User: The target is a bacterial DUF4404 domain-containing protein: MIQNTLNKIEERLKKTETVTEENRSELLNLVSELKGEIEELSKTHTEHAESITGFAAISTREATRQEKNPALLQLSIDGLAASVEGFETSHPTLVGVVNRICSMLANLGI

The starting binder is a nanobody: DVQLQESGGGLVQAGGSLRLSCAASGSISSFFSTGWWRQAPGKEREFVARITKDGTTTLADSVKGRFTISIDSAENTLALQMNRLKPEDTAVYYCFAVDRGLYWGQGTQVTVSS

Predicted starting complex, target first:
Amino acid sequence: MIQNTLNKIEERLKKTETVTEENRSELLNLVSELKGEIEELSKTHTEHAESITGFAAISTREATRQEKNPALLQLSIDGLAASVEGFETSHPTLVGVVNRICSMLANLGI
Amino acid sequence: DVQLQESGGGLVQAGGSLRLSCAASGSISSFFSTGWWRQAPGKEREFVARITKDGTTTLADSVKGRFTISIDSAENTLALQMNRLKPEDTAVYYCFAVDRGLYWGQGTQVTVSS
């Protein structure tokens, strides 16, 4: 189910009208990298991988919807950022990818 | 899992004040962020106030200058001081915490009569 959710995030980013082509391309690259990191994390930290994936889905949807709710977007991005707390040393690539996604999605919401 | 319980709601006259509290099962100062949303009858939940681990606060425009959010580390509680209350502030107020997940309290009713 994690990989299905990540695939749905990619499909949303490919179809949405609310992002520039530059941002679409960069976000798709980051999600592709996230898929690899989540696959590895899920072998040892399944619930964390599920939380990261869930918050990524919610925050992407809220960042790309036509009529945005900035406070709800911020709440979902907080959740995504919090979901990787504690992995800074053991999984630095994962944390870096997630933080970059958070920054890009926040900029989409203003 | 984080458990949250609001208190301090009630009935108050317009222009009055209330102080809401939210007790947490974990250390509230360690949360990534915590704060308040509210929901009036027939409306979607709306943001009220947020405080992050570093102490940065954000308030909705409709409550700026009237509401103050704070953490009491000694009591391990989140507080919302609500001054100059208006009938439009009538809602169920929910505290939330972001700490490896998103957690909500059960809500406390605030009713402001004109």

How does it sit on the target?

Advisor: The predictions give it no reliable placement. Every structure and binding effect here is computed rather than measured. Mutations are in the binder, numbered sequentially rather than by an antibody scheme, and each trial is compared with the baseline, the best design so far.

User: How does Gly101Asn with Leu102Trp compare with the baseline in affinity?

Advisor: It is predicted to fall short. Both mutations enlarge side chains in the CDR3 loop, but neither design docks convincingly, so contacts cannot explain the loss.

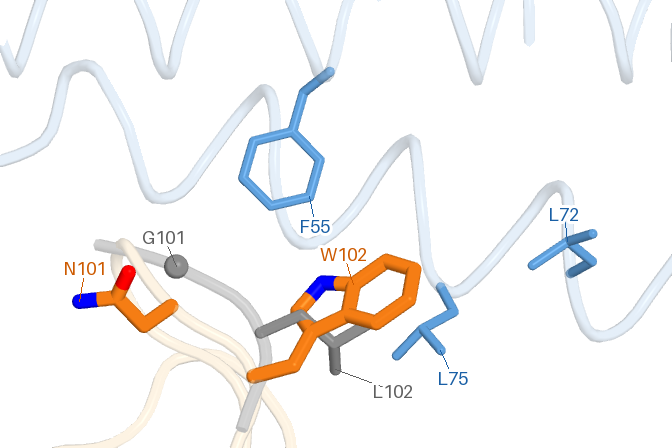
Gly101Asn and Leu102Trp near target Phe55, Leu72 and Leu75, with old side chains gray, new ones orange and target residues blue. In every panel, a dashed line is a polar contact in that particular model; the description keeps to bonds found in a majority of the models.

User: Does Ser29Phe with Asp99Ala reduce the binder's hold?

Advisor: Yes, the predicted hold is reduced. CDR1 gains an aromatic ring and CDR3 loses a negative charge, but placement remains uncertain and neither mutation can be singled out.

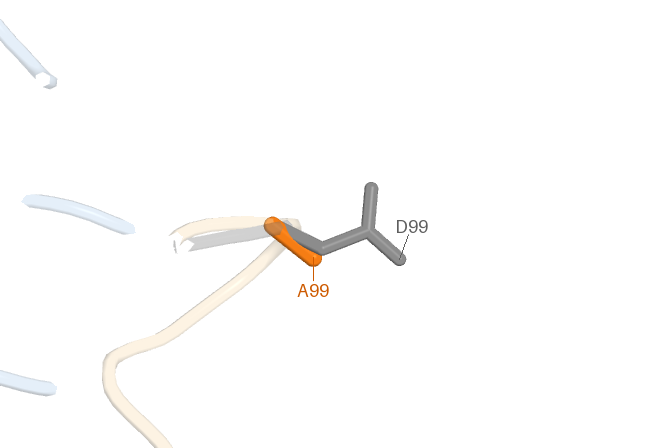
Asp99Ala, with the old binder laid onto the new pose and no target residue close enough to draw.

User: Does the Arg100Tyr variant bind more tightly?

Advisor: No, modelled binding is weaker. The positive charge in CDR3 may be useful, though there is no trustworthy pose to confirm that.

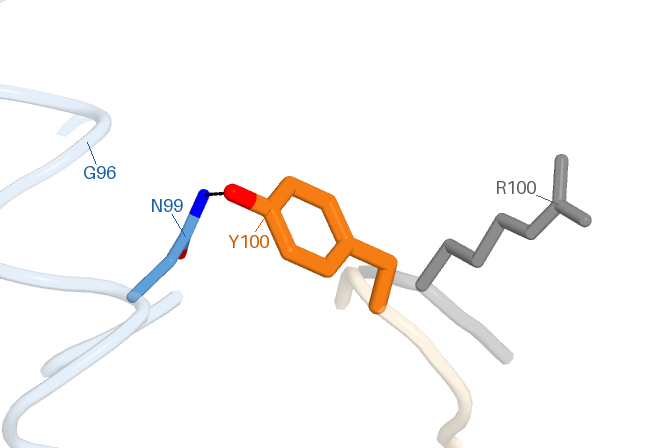
Arg100Tyr near target Gly96 and Asn99, with the old binder laid onto the new pose.

User: True or false: Gly101Asn alone changes binding very little.

Advisor: False; predicted binding improves, and this becomes the baseline. The nanobody now has a defined pose, although its Asn101 makes no consistent target contact. Replacing flexible glycine may restrain CDR3. The result also implicates Leu102Trp in the first trial's loss.

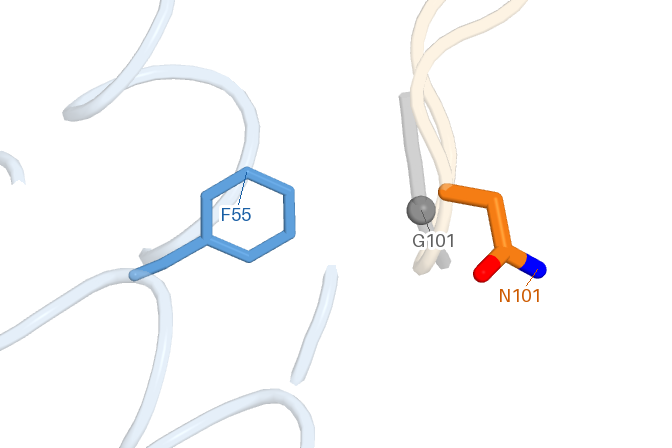
Gly101Asn beside target Phe55.

User: Evaluate the effect of Arg50Ser, Lys53Arg and Leu102Ile on affinity.

Advisor: Predicted affinity decreases sharply, and the pose becomes unreliable. In the baseline's CDR2, Arg50 rests against target Gln74 and forms a salt bridge with target Asp78, while Lys53 pairs with target Glu85. Binder Leu102 touches target Leu75. Losing the charge at 50 is a plausible cause, but this trial cannot separate the three.

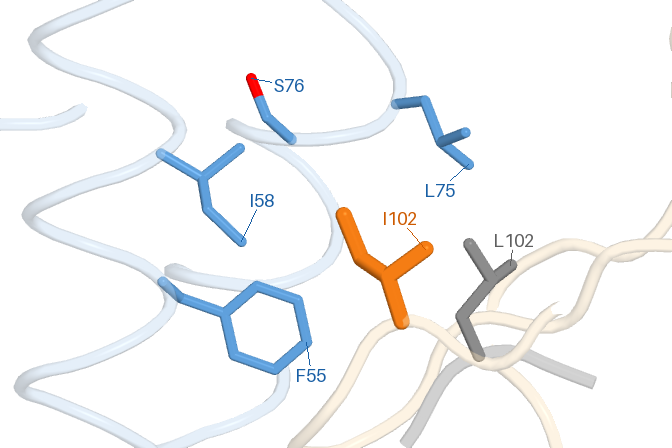
Leu102Ile among target Phe55, Ile58, Leu75 and Ser76.

User: Are Phe31Leu, Phe32Tyr and Asn101Gly likely to hurt the interaction?

Advisor: Yes, they are expected to hurt it badly, leaving no dependable pose. In the baseline's CDR1, Phe31 has no lasting contact, but Phe32 lies against target Asp78, Ala81, Ala82 and Glu85. An added hydroxyl might fit poorly there, and restoring glycine also undoes the earlier gain.

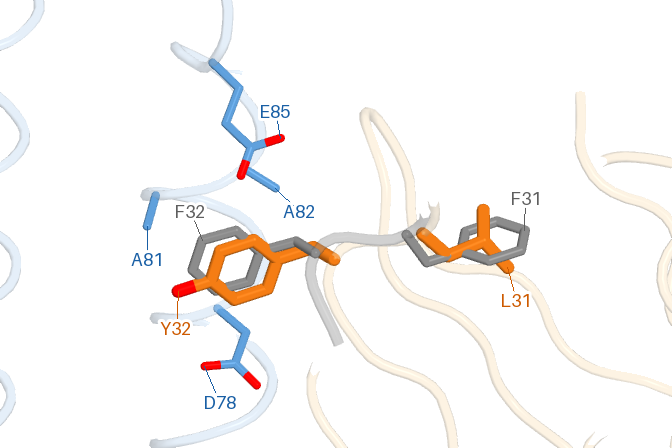
Phe31Leu and Phe32Tyr with target Asp78, Ala81, Ala82 and Glu85.

User: How does Arg50His compare with the baseline?

Advisor: It falls far short in predicted affinity and cannot be placed reliably. Histidine is shorter than arginine and mostly neutral, so it probably cannot maintain the salt bridge to target Asp78.

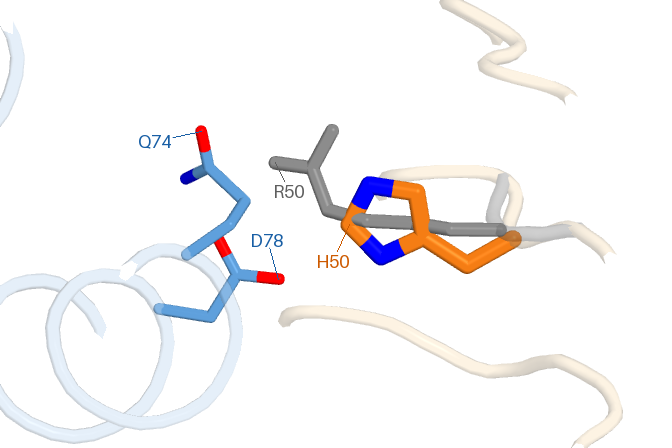
Arg50His laid onto the earlier pose, near target Gln74 and Asp78.

User: Does Asp99His with Leu102Trp loosen the hold?

Advisor: No, the modelled hold becomes much firmer, and both join Asn101 in the baseline. Where binder Leu102 meets only target Leu75, the broad tryptophan ring covers target Phe55, Ile58, Leu75 and Ser76, with a hydrogen bond to the Leu75 backbone. Binder Asp99 grazes target Phe55, Gly79 and Ala82, whereas His99 has no persistent contact.

Nearby, binder Asn101 now meets target Phe55. Binder Arg100 gives up packing against target His48 and Ser83 and gains a hydrogen bond to the backbone of target Glu85. Only His99 distinguishes this design from the first trial's, so replacing aspartate may let the loop seat the tryptophan.

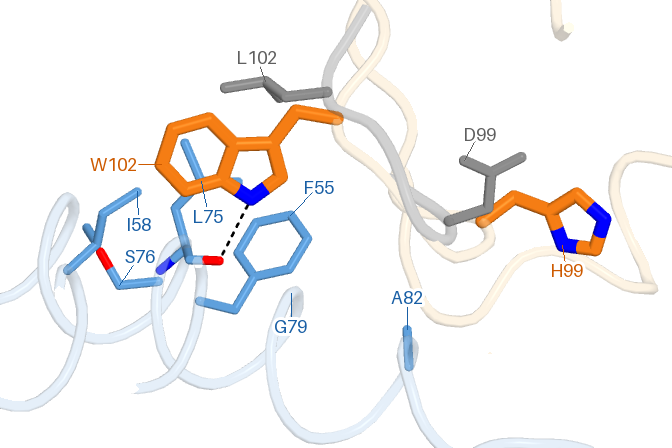
Asp99His and Leu102Trp with target Phe55, Ile58, Leu75, Ser76, Gly79 and Ala82.

User: Does the Arg50Gly variant bind more tightly than this baseline?

Advisor: No, computed binding is far weaker, with no clear docking position. Glycine has no side chain to reach target Gln74 or Asp78. As with histidine, the loss suggests that this site needs a long, positively charged partner.

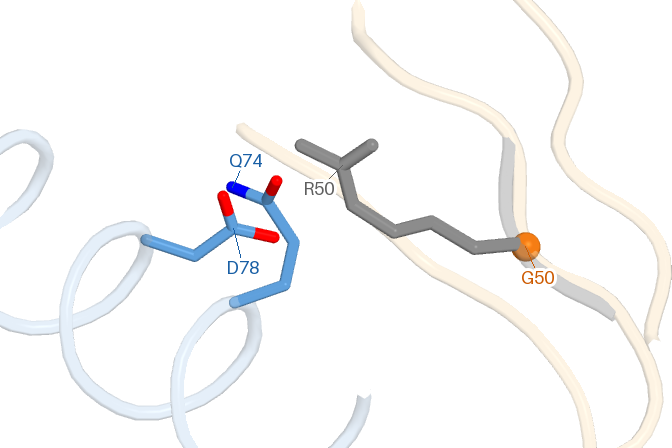
Arg50Gly laid onto the earlier pose, beside target Gln74 and Asp78.

User: True or false: Asn101Gly with Trp102Leu makes little difference.

Advisor: False; predicted binding deteriorates greatly, and placement becomes uncertain. These reversions remove two side chains that touch target Phe55, probably leaving that hydrophobic patch poorly covered. Binder His99, the only remaining mutation, is not enough alone.

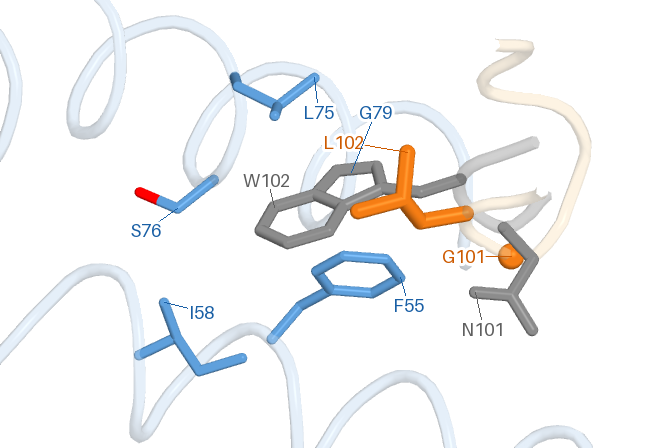
Asn101Gly and Trp102Leu with target Phe55, Ile58, Leu75 and Ser76.

User: Evaluate the effect of Trp102Val.

Advisor: Computed affinity drops steeply, and no convincing pose remains. Valine is hydrophobic but probably too small to span target Phe55, Ile58 and Leu75, and its side chain cannot donate a hydrogen bond.

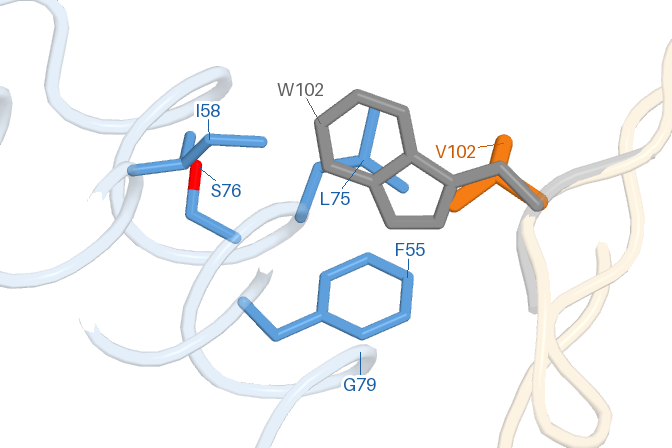
Trp102Val laid onto the earlier pose, among target Phe55, Ile58, Leu75 and Ser76.

User: Is Lys53Arg with Val98Pro likely to hurt?

Advisor: Yes, a large loss is predicted, with the pose in doubt. Arginine keeps the charge that pairs binder Lys53 with target Glu85. Binder Val98 sits against target Asp78, and proline could distort the backbone at the base of CDR3. That makes it the likelier culprit, though it is not tested alone.

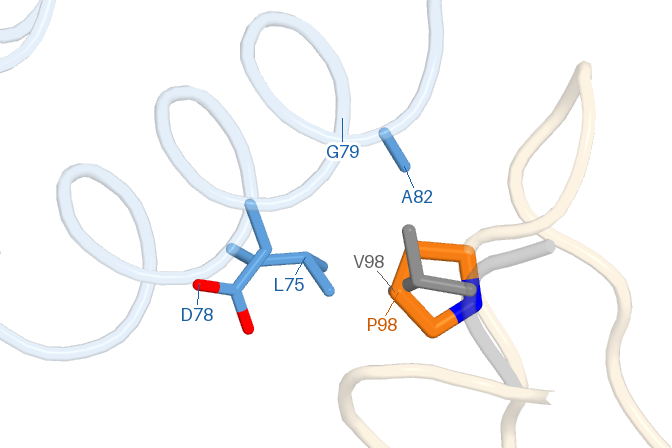
Val98Pro laid onto the earlier pose, near target Leu75, Asp78, Gly79 and Ala82.

User: How does the variant with Phe32Trp, Ser33Leu and Asn101Tyr compare?

Advisor: It is predicted to fall well below the baseline and has no settled placement. Leucine cannot reproduce the side-chain hydrogen bonding of binder Ser33, which bonds to target Asp78. Larger rings might also crowd target Ala81 and Ala82 at position 32, or target Phe55 at 101. Any of these could contribute.

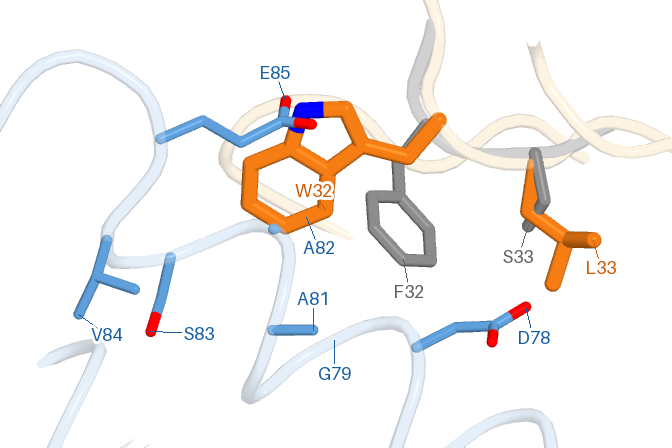
Phe32Trp and Ser33Leu laid onto the earlier pose, near target Asp78, Ala81, Ala82 and Glu85.

User: Does Arg100Phe with Trp102Leu weaken the hold?

Advisor: Yes, the expected hold is greatly reduced, and docking is unreliable. Baseline Arg100 hydrogen-bonds to target His48 and the backbone of target Glu85. Phenylalanine's ring offers no equivalent donor, while leucine shrinks the hydrophobic surface at 102, so both polar contacts and packing may suffer.

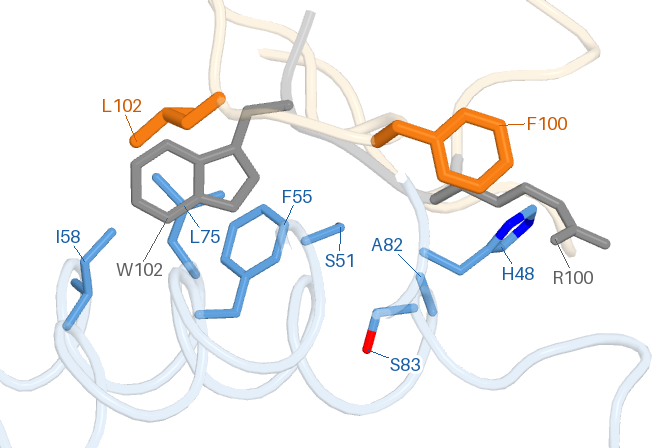
Arg100Phe and Trp102Leu with target His48, Phe55, Ile58, Leu75 and Ser83.

User: Do Phe32Leu, Phe96His and Asn101Thr give tighter binding?

Advisor: No, predicted binding is much weaker, without a credible pose. The binder loses the Phe32 ring lying over target Ala81 and Ala82, and its Phe96, against target Leu75, becomes more polar. Poorer hydrophobic packing is a reasonable explanation, but the effect of threonine replacing the asparagine beside target Phe55 cannot be separated.

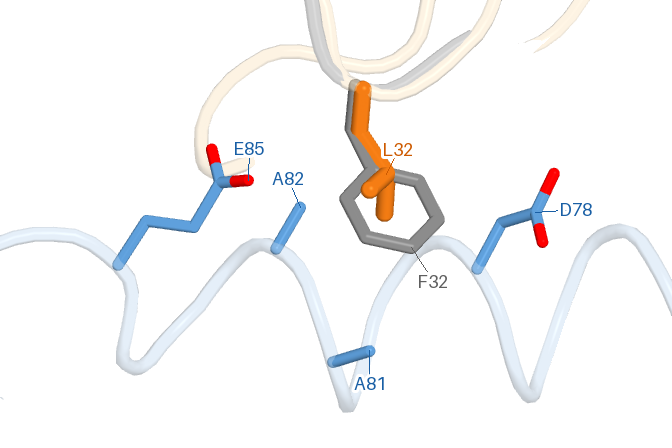
Phe32Leu laid onto the earlier pose, with target Asp78, Ala81, Ala82 and Glu85.

User: True or false: Ile28Val, Lys53Arg and Asn101Thr together change binding very little.

Advisor: False; predicted binding improves, and all three are kept. Position 28 in CDR1 has no stable target contact before or after. Binder Arg53 preserves the salt bridge to target Glu85, and binder Thr101 still touches target Phe55. These unchanged contacts do not explain the gain, but the result suggests that earlier losses involving Lys53Arg or Asn101Thr owe more to the accompanying mutations.

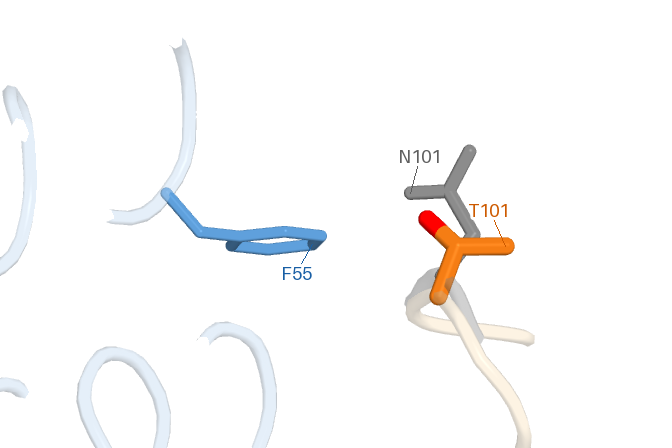
Asn101Thr beside target Phe55.

User: Which design is best overall?

Advisor: The one carrying Ile28Val, Lys53Arg, Asp99His, Gly101Thr and Leu102Trp relative to the start. Its predicted binding is far better than the starting design's, and its interface is modelled with confidence.

Its sequence is: DVQLQESGGGLVQAGGSLRLSCAASGSVSSFFSTGWWRQAPGKEREFVARITRDGTTTLADSVKGRFTISIDSAENTLALQMNRLKPEDTAVYYCFAVHRTWYWGQGTQVTVSS

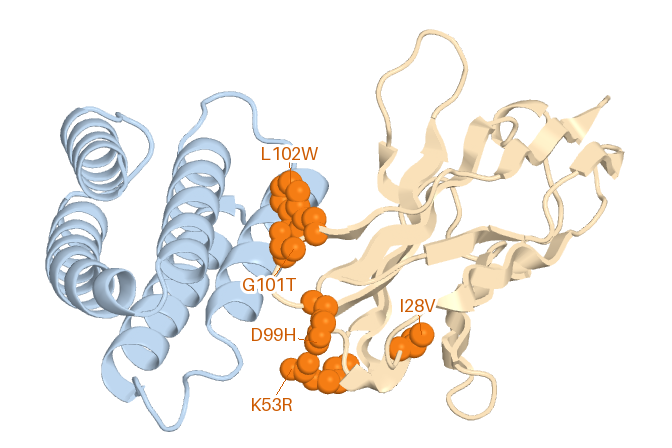
The final complex, with the target pale blue, the binder pale orange and side chains that differ from the start as orange spheres.

User: What does this target want from a binder?

Advisor: The predictions favor covering a hydrophobic patch on its helices while pairing with the neighboring acidic residues. In the final design, binder Trp102 lies against target Phe55, Leu75 and Ser76 and hydrogen-bonds to the Leu75 backbone. It is favored alongside His99, but not Asp99. Binder Phe96 and framework Trp37 and Trp104 also surround target Leu75, while framework Phe47 meets target Ala71, although no trial tests the framework.

On the acidic side, the predictions favor arginine at binder position 50 for target Asp78, and a positive side chain at 53 for target Glu85. Binder Phe32, Ser33 and Val98 supply an aromatic ring, a small hydrogen-bonding group and compact packing around target Asp78, though these are only tested in combination. Arginine at 100 and asparagine or threonine at 101 suit CDR3.

The clearest things to avoid are shortening and neutralizing Arg50, and shrinking Trp102 once it is seated. Glycine at 101 is also disfavored. More tentatively, the predictions argue against proline at 98, an aromatic ring at 100, and replacing Phe32, Ser33 or Phe96.